User: My target is an SRPBCC family protein from Streptosporangiales, possibly just one domain: MRLLRGRVPSGLALQRGERPLASAPTRGGSHVVATTTALHLPTESGGFTRLPWEHVDQASWKDGWLHVHETSGGAEHHVRLTDPGSVPETVRERVTSTIAVSHHAKLPGGAKVRIAGRRPASGGDVRWSFVFDAGLDPDDPGLRAQAEQALQDLRRQTGL

My starting design is an 87-residue minibinder: MRREFHAFKDGPLDLGGEPVARLRFTNEARAEIFRHEGDYILEIIVDRPDEPEILYVSRRTLRGALATAENVARFYRWRLLEKEVLE

Co-folded model of the target and the binder:
Amino acid sequence: MRLLRGRVPSGLALQRGERPLASAPTRGGSHVVATTTALHLPTESGGFTRLPWEHVDQASWKDGWLHVHETSGGAEHHVRLTDPGSVPETVRERVTSTIAVSHHAKLPGGAKVRIAGRRPASGGDVRWSFVFDAGLDPDDPGLRAQAEQALQDLRRQTGL
Amino acid sequence: MRREFHAFKDGPLDLGGEPVARLRFTNEARAEIFRHEGDYILEIIVDRPDEPEILYVSRRTLRGALATAENVARFYRWRLLEKEVLE
């Protein structure tokens, strides 16, 4: 009897209908696993953190490192993959596929913001977010009011 | 598969492949439409002295993506200079 390799690591909990697309080994004997709906990243405790694709603001692959930044001013993840397989390309494709709208806008006064609307892979309404340029206070009421106006304009232009 | 990529970091996304449509407008604005994962992604870029302004919109059909490009142009009063559907 021969066992086929390429399946997900044991102990990975997938949701109903979630299918693995790519995996790569990490140091310490764990894996990064990209699925149809989420990126699964290893934890120090030996399990996985599940990150739905629509919760990813940015991802990059450089010099053997996968960098992932979450949307809500949240955690950054840095994972070394010396044998990456198709994980980097899969991450790029899945994050890009969440886009309903993305606009890099310059607000009155010169402040820059990225206005993004993403669709959950599981379905449902577009989720909107703002990412202000570095050095700006994201809680500044004036900036937020300008960003909300820009969002209203963007929704009018695109019909979303 | 070892290419550097950035999703929504800076500058235009690497959408892969060739566009299926191109439009050019006044005001240094241009658009391209790409097939991606069964959808169409409209990319509109307006060149500025400092940094480009970039808009991405996903639509289910090419016609929808083209209509969106024309809508954006009307909103900003850009005039269409060129339009190619490359298929």
């Amino acid at each position: 009897m021969r066992l086929l390799r390429g399946r997900v690591p044991s102990g990975l909990a997938l949701q109903r209908g979630e299918r693995p697309l790519a995996s790569a080994p990490t140091r310490g004997g764990s894996h990064v696993v990209a699925t149809t709906t989420a990126l699964h990243l290893p934890t120090e405790s030996g399990g996985f953190t599940r990150l739905p694709w629509e919760h990813v603001d940015q991802a990059s692959w450089k010099d053997g490192w996968l960098h992932v930044h979450e949307t809500s001013g949240g955690a950054e993840h840095h994972v070394r993959l010396t044998d990456p397989g198709s994980v980097p390309e899969t991450v790029r494709e899945r994050v890009t596929s969440t886009i309903a709208v993305s606009h890099h806008a310059k607000l009155p006064g010169g402040a820059k913001v990225r206005i993004a609307g993403r669709r959950p892979a599981s379905g449902g309404d577009v989720r909107w977010s703002f990412v202000f340029d570095a050095g700006l206070d994201p809680d500044d009421p004036g900036l937020r009011a300008q960003a909300e106006q820009a969002l209203q304009d963007l929704r009018r232009q695109t019909g979303l | 598969m070892r290419r550097e990529f950035h999703a929504f970091k800076d500058g235009p996304l690497d959408l892969g492949g060739e566009p299926v449509a191109r439009l050019r407008f006044t005001n240094e604005a241009r658009a391209e439409i790409f097939r991606h994962e069964g959808d169409y992604i409209l990319e509109i870029i307006v060149d500025r002295p400092d940094e480009p302004e970039i808009l991405y919109v996903s639509r289910r059909t090419l016609r929808g993506a083209l209509a969106t490009a024309e809508n954006v142009a009307r909103f900003y009063r850009w005039r269409l200079l060129e339009k190619e559907v490359l298929e």

How does it sit?

Model: All structures and binding outcomes here are computed, not measured. Binder I54, Y56 and S58 pair backbone to backbone with the target strand running from A100 to H104. Binder F5 lies against target A59, S60, W61 and R92, while the binder's helix meets target Q157.

User: In the first strand's lead-in loop, binder E4 touches target K62; on the pairing strand, L55 touches target H103. How is binding affected by E4->N with L55->A?

Model: Negatively, by prediction, so the starting design remains our reference. N4 has no steady contact, while A55 still reaches target H103. Losing an acid near lysine or shrinking the leucine could be responsible.

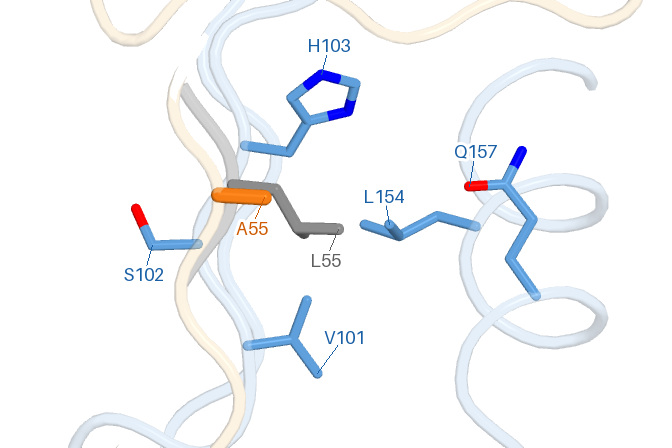
L55->A near target H103 and L154, with the old side chain gray, the new one orange and target residues blue. Throughout, dashed lines are the polar contacts of just the one model drawn; the description keeps to bonds found in a majority of the models.

User: Loop residue L15 and strand residue I41 both graze target T96. Does L15->W with I41->T improve on the reference?

Model: No, predicted binding declines. Neither replacement touches the target steadily, and binder H36 loses contacts with target T96 and S97, suggesting an indirect disturbance.

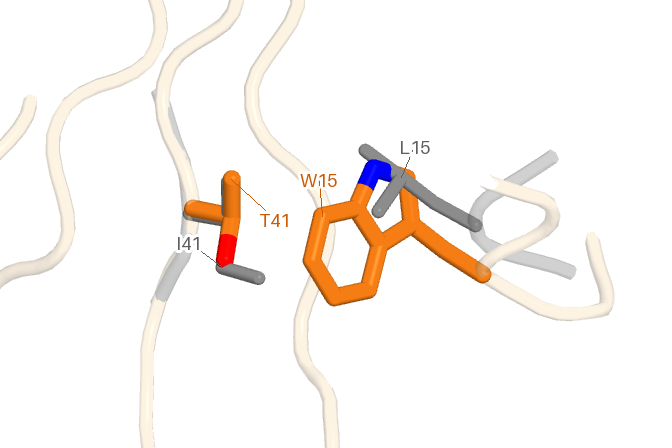
L15->W and I41->T, with the old binder laid onto the new pose and no target residue close enough to draw.

User: Strand residue H36 touches target T96 and hydrogen-bonds to S97 and the E93 backbone; F34 has no steady contact. Is F34->Y with H36->I deleterious?

Model: No, it is predicted to be neutral. Y34 stays uninvolved and I36 keeps only target T96, so the histidine's hydrogen bonds seem dispensable.

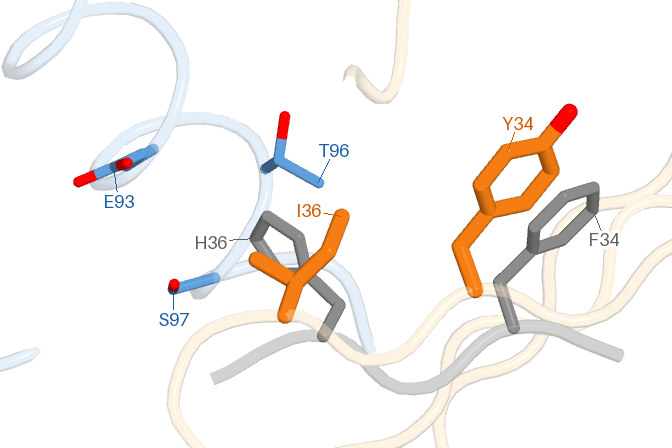
H36->I and F34->Y, with target E93, T96 and S97.

User: Y56 pairs with and rests against target S102, and helix residue F75 touches target D153 and Q157. Identify the impact of Y56->D with F75->T.

Model: Predicted binding strength decreases. D56 keeps only the backbone bond, and T75 only target Q157. Giving up both rings probably leaves less surface buried.

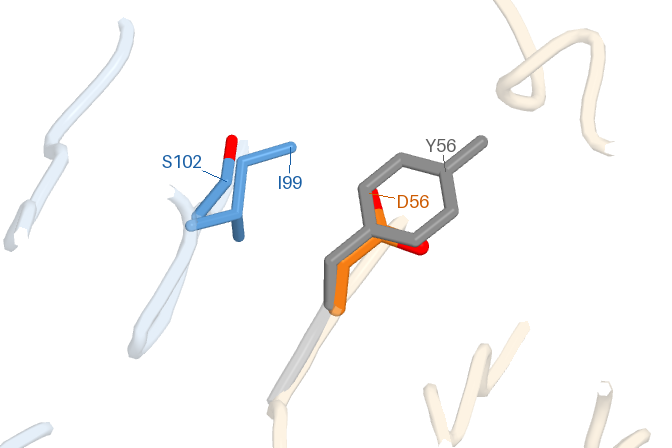
Y56->D near target I99 and S102.

User: Terminal M1 touches target E89, and helix residue Y76 touches and hydrogen-bonds to target Q157. What does M1->H with Y76->R do to affinity?

Model: It raises predicted affinity, making this mutant the reference. H1 only brushes target E89, R76 preserves the tyrosine's interactions, and binder F5 gains a backbone bond to target W61. Better strand pairing may help, though neither mutation can be credited alone.

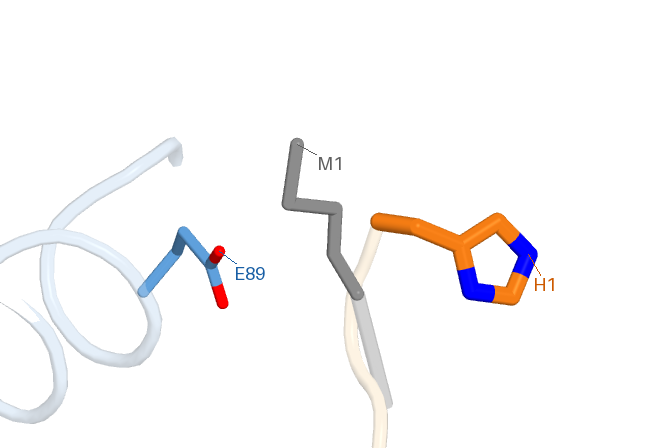
M1->H beside target E89.

User: With Y56 against target S102 and R76 bonded to target Q157, would binding be better or worse after Y56->N with R76->L?

Model: Worse, the predictions say. N56 retains just the backbone bond, and L76, whose side chain cannot hydrogen-bond, hardly reaches target Q157. Either loss, or their combination, might matter.

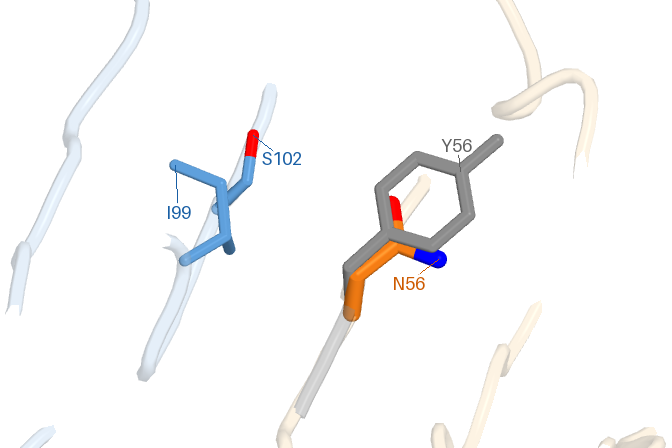
Y56->N alongside target I99 and S102.

User: Loop residue F8 now touches target V95, I99, S102 and R118, and R76 holds target Q157. How is binding affected by F8->L with R76->K?

Model: It isn't, really, in the model. L8 lies against target I99 and R114, while K76 skims Q157. A smaller hydrophobic residue apparently suffices at position 8.

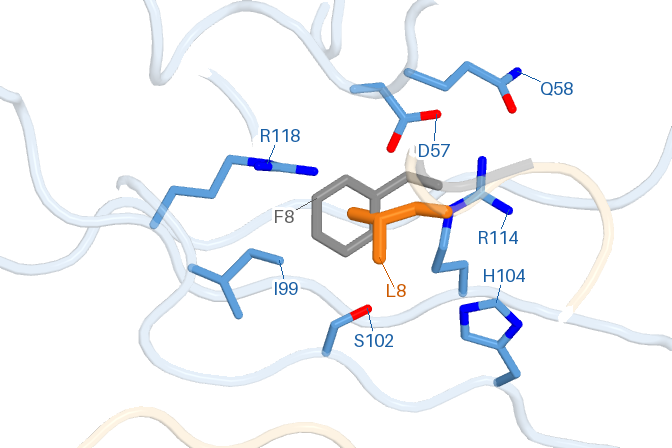
F8->L among target I99, S102, R114 and R118.

User: Loop residue E37 sits near the similarly negative target E93. Does E37->A improve on the reference when paired with R76->K, again replacing target Q157's partner?

Model: No, predicted binding is on a par. A37 grazes target S97 and K76 grazes Q157. Removing the possible repulsion brings no evident gain.

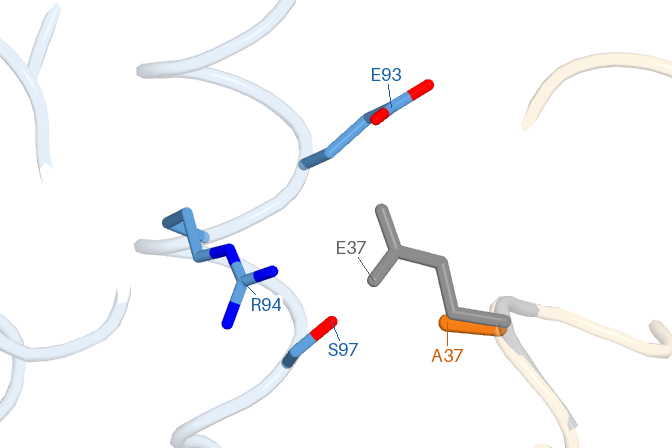
E37->A near target E93, R94 and S97.

User: I54 pairs with target H104, and F75 now touches target R156 and Q157. Is I54->S with F75->L deleterious?

Model: No, it should be neutral by prediction. S54 keeps the pairing, which uses only backbone atoms, and L75 seems bulky enough to cover the same target residues.

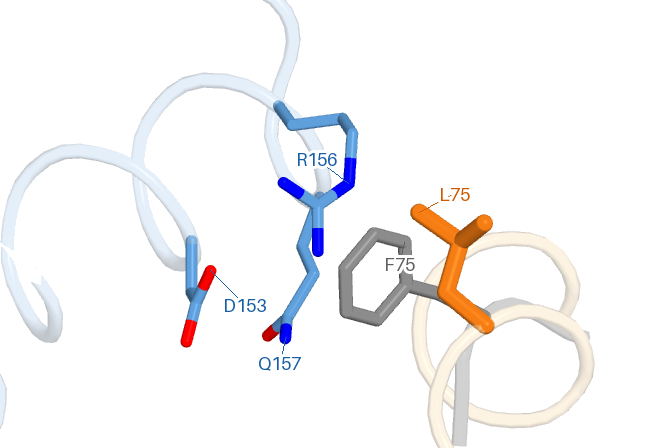
F75->L with target D153, R156 and Q157.

User: F5 pairs with target W61 and nestles among A59, S60, P88, V91 and R92; R76 bonds to target Q157. Identify the impact of F5->V with R76->P.

Model: Computed binding strength is unaffected. V5 keeps the backbone bond and touches target P88 and R92, perhaps enough to anchor the strand. P76 has no steady contact, so the arginine's bond looks optional here.

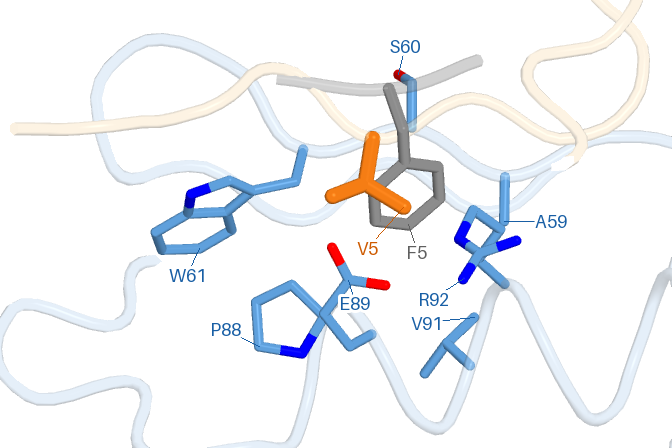
F5->V amid target W61, P88, V91 and R92.

User: In the loops, R3 brushes target W61 and E51 forms a salt bridge with target K112. What does R3->I with E51->D do to affinity?

Model: It leaves predicted affinity alone. I3 settles against target P88, E89 and R92, while the shorter D51 loses the bridge and grazes K106. Gain and loss may cancel.

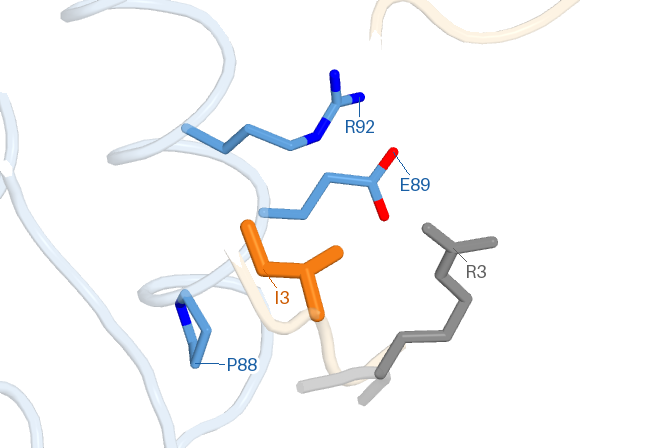
R3->I by target P88, E89 and R92.

User: E4 touches target K62 near the acidic D63, and Y56 rests on target S102. Better or worse after E4->T with Y56->N?

Model: Neither; predicted binding is similar. T4 skims target W61 and N56 keeps its backbone bond. The earlier decline with Y56->N therefore seems to depend on the accompanying mutation.

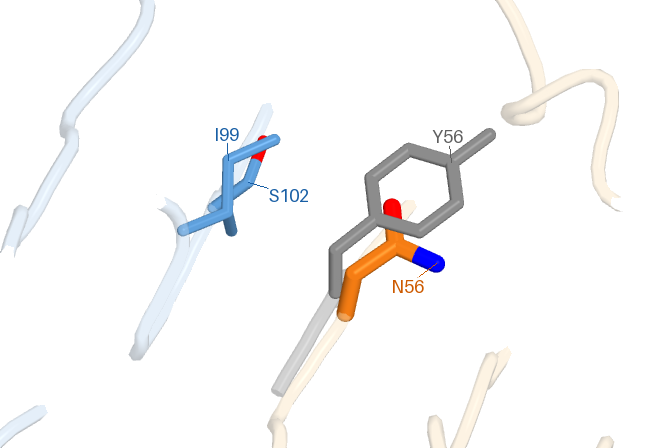
Y56->N next to target I99 and S102.

User: H36 touches target T96, and loop residue D50 forms a salt bridge with target K106. How is binding affected by H36->T with D50->Q?

Model: Hardly at all, as modelled. T36 has no steady contact and uncharged Q50 only brushes target K106, suggesting that neither original interaction contributes much.

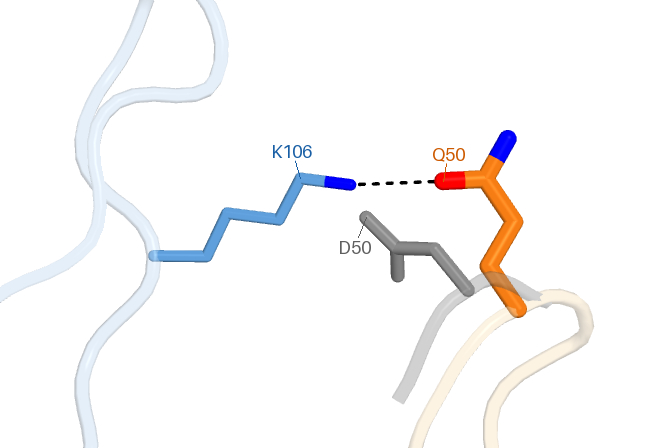
D50->Q beside target K106.

User: On the first strand, H6 touches target S60, while A7 pairs with target A59 and touches V95. Does H6->D with A7->L improve on the reference?

Model: Yes, predicted binding improves greatly, and this becomes the reference. D6 still touches target S60; L7 keeps its contacts and adds R92. Binder E4 and F8 gain hydrogen bonds to target D63 and Q58. Leucine plausibly fills space against the target helix and steadies the strand, though D6 may contribute too.

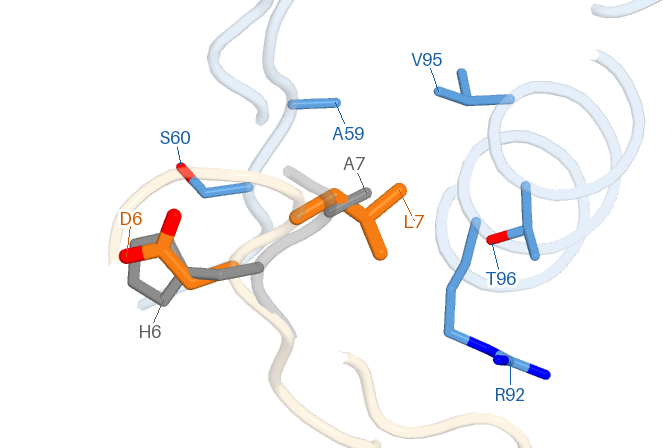
A7->L and H6->D with target A59, S60, R92 and V95.

User: E4 now touches target W61 and K62 and bonds to the D63 backbone; strand residue E53 touches and bonds to target H103. Is E4->D with E53->D deleterious?

Model: No, the prediction is neutral. D4 keeps only target K62, and D53 keeps its hydrogen bond. Shorter acids seem adequate.

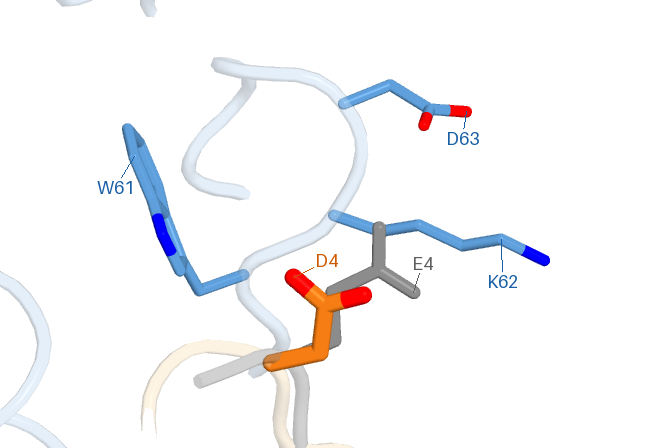
E4->D near target W61, K62 and D63.

User: H1 has no steady contact, while F5 sits between target W61 and the helix bearing R92. Identify the impact of H1->S with F5->Q.

Model: Predicted binding strength decreases. S1 is likewise uninvolved, while Q5 only grazes target S60, W61 and R92. Its backbone bond disappears, as do those of binder F8 to target Q58 and E4 to D63. Polar glutamine probably suits this largely hydrophobic pocket poorly.

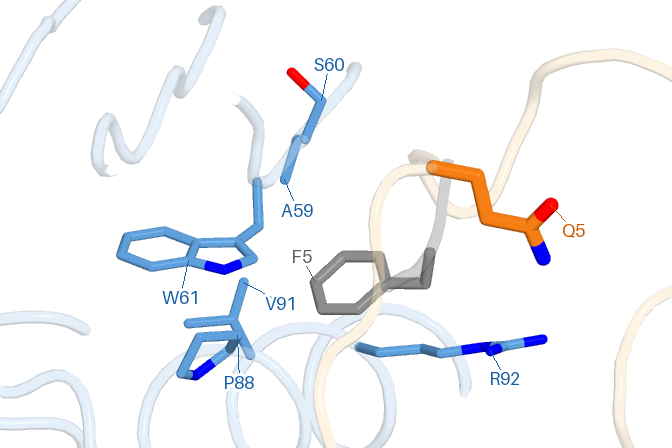
F5->Q among target S60, W61, V91 and R92.

User: F5 and L7 pair with target W61 and A59, and both touch R92. What does F5->M with L7->Y do to affinity?

Model: It reduces predicted affinity, and the pose shifts. M5 brushes target H67 and Y7 lies against target H69 and E76, with their pairing gone. Tyrosine may be too large for the leucine's space, but methionine could share responsibility.

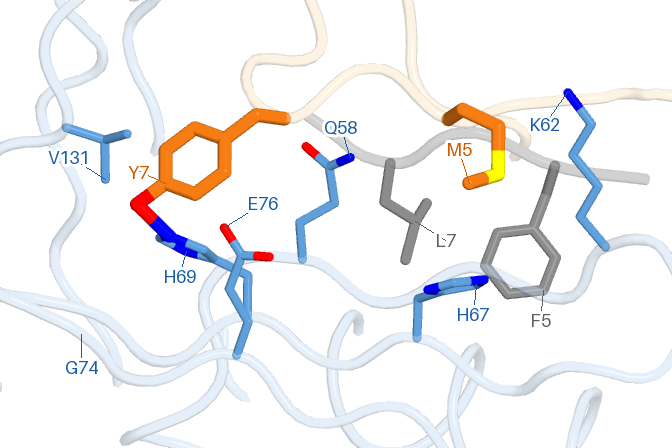
L7->Y and F5->M, with the old binder laid onto the new pose, near target H67, H69 and E76.

User: Which design comes out best, and what does this target want?

Model: The best carries M1->H, H6->D, A7->L and Y76->R, and is predicted to bind far better than the start, with a confidently modelled interface: HRREFDLFKDGPLDLGGEPVARLRFTNEARAEIFRHEGDYILEIIVDRPDEPEILYVSRRTLRGALATAENVARFRRWRLLEKEVLE

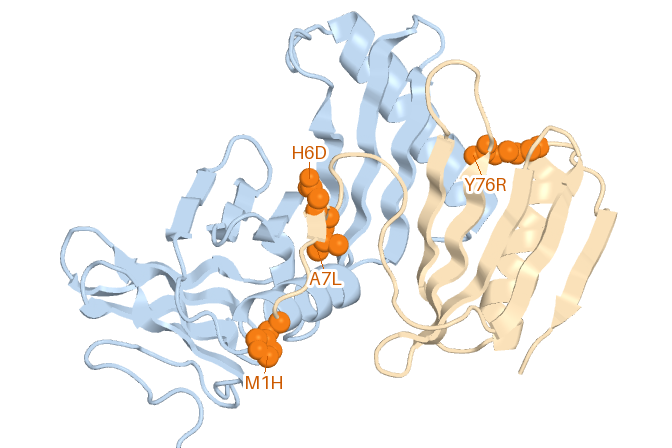
The whole final complex, with the target pale blue, the binder pale orange and side chains that differ from the start as orange spheres.

The predictions favor backbone pairing along two target stretches: binder positions 5 to 8 with target Q58 to W61, and binder 54 to 58 with target A100 to H104. They favor hydrophobic side chains on the binder's first strand, with phenylalanine or valine at 5 and leucine at 7, accompanied by aspartate at 6. Phenylalanine or leucine serves at 8, against target I99, and at 75, against target Q157. Position 76 and the peripheral salt bridges appear more forgiving.

The predictions discourage glutamine at binder position 5, methionine there combined with tyrosine at 7, and small polar residues at both 56 and 75. They also favor retaining binder L15, I41 and L55, although each was replaced only alongside another mutation.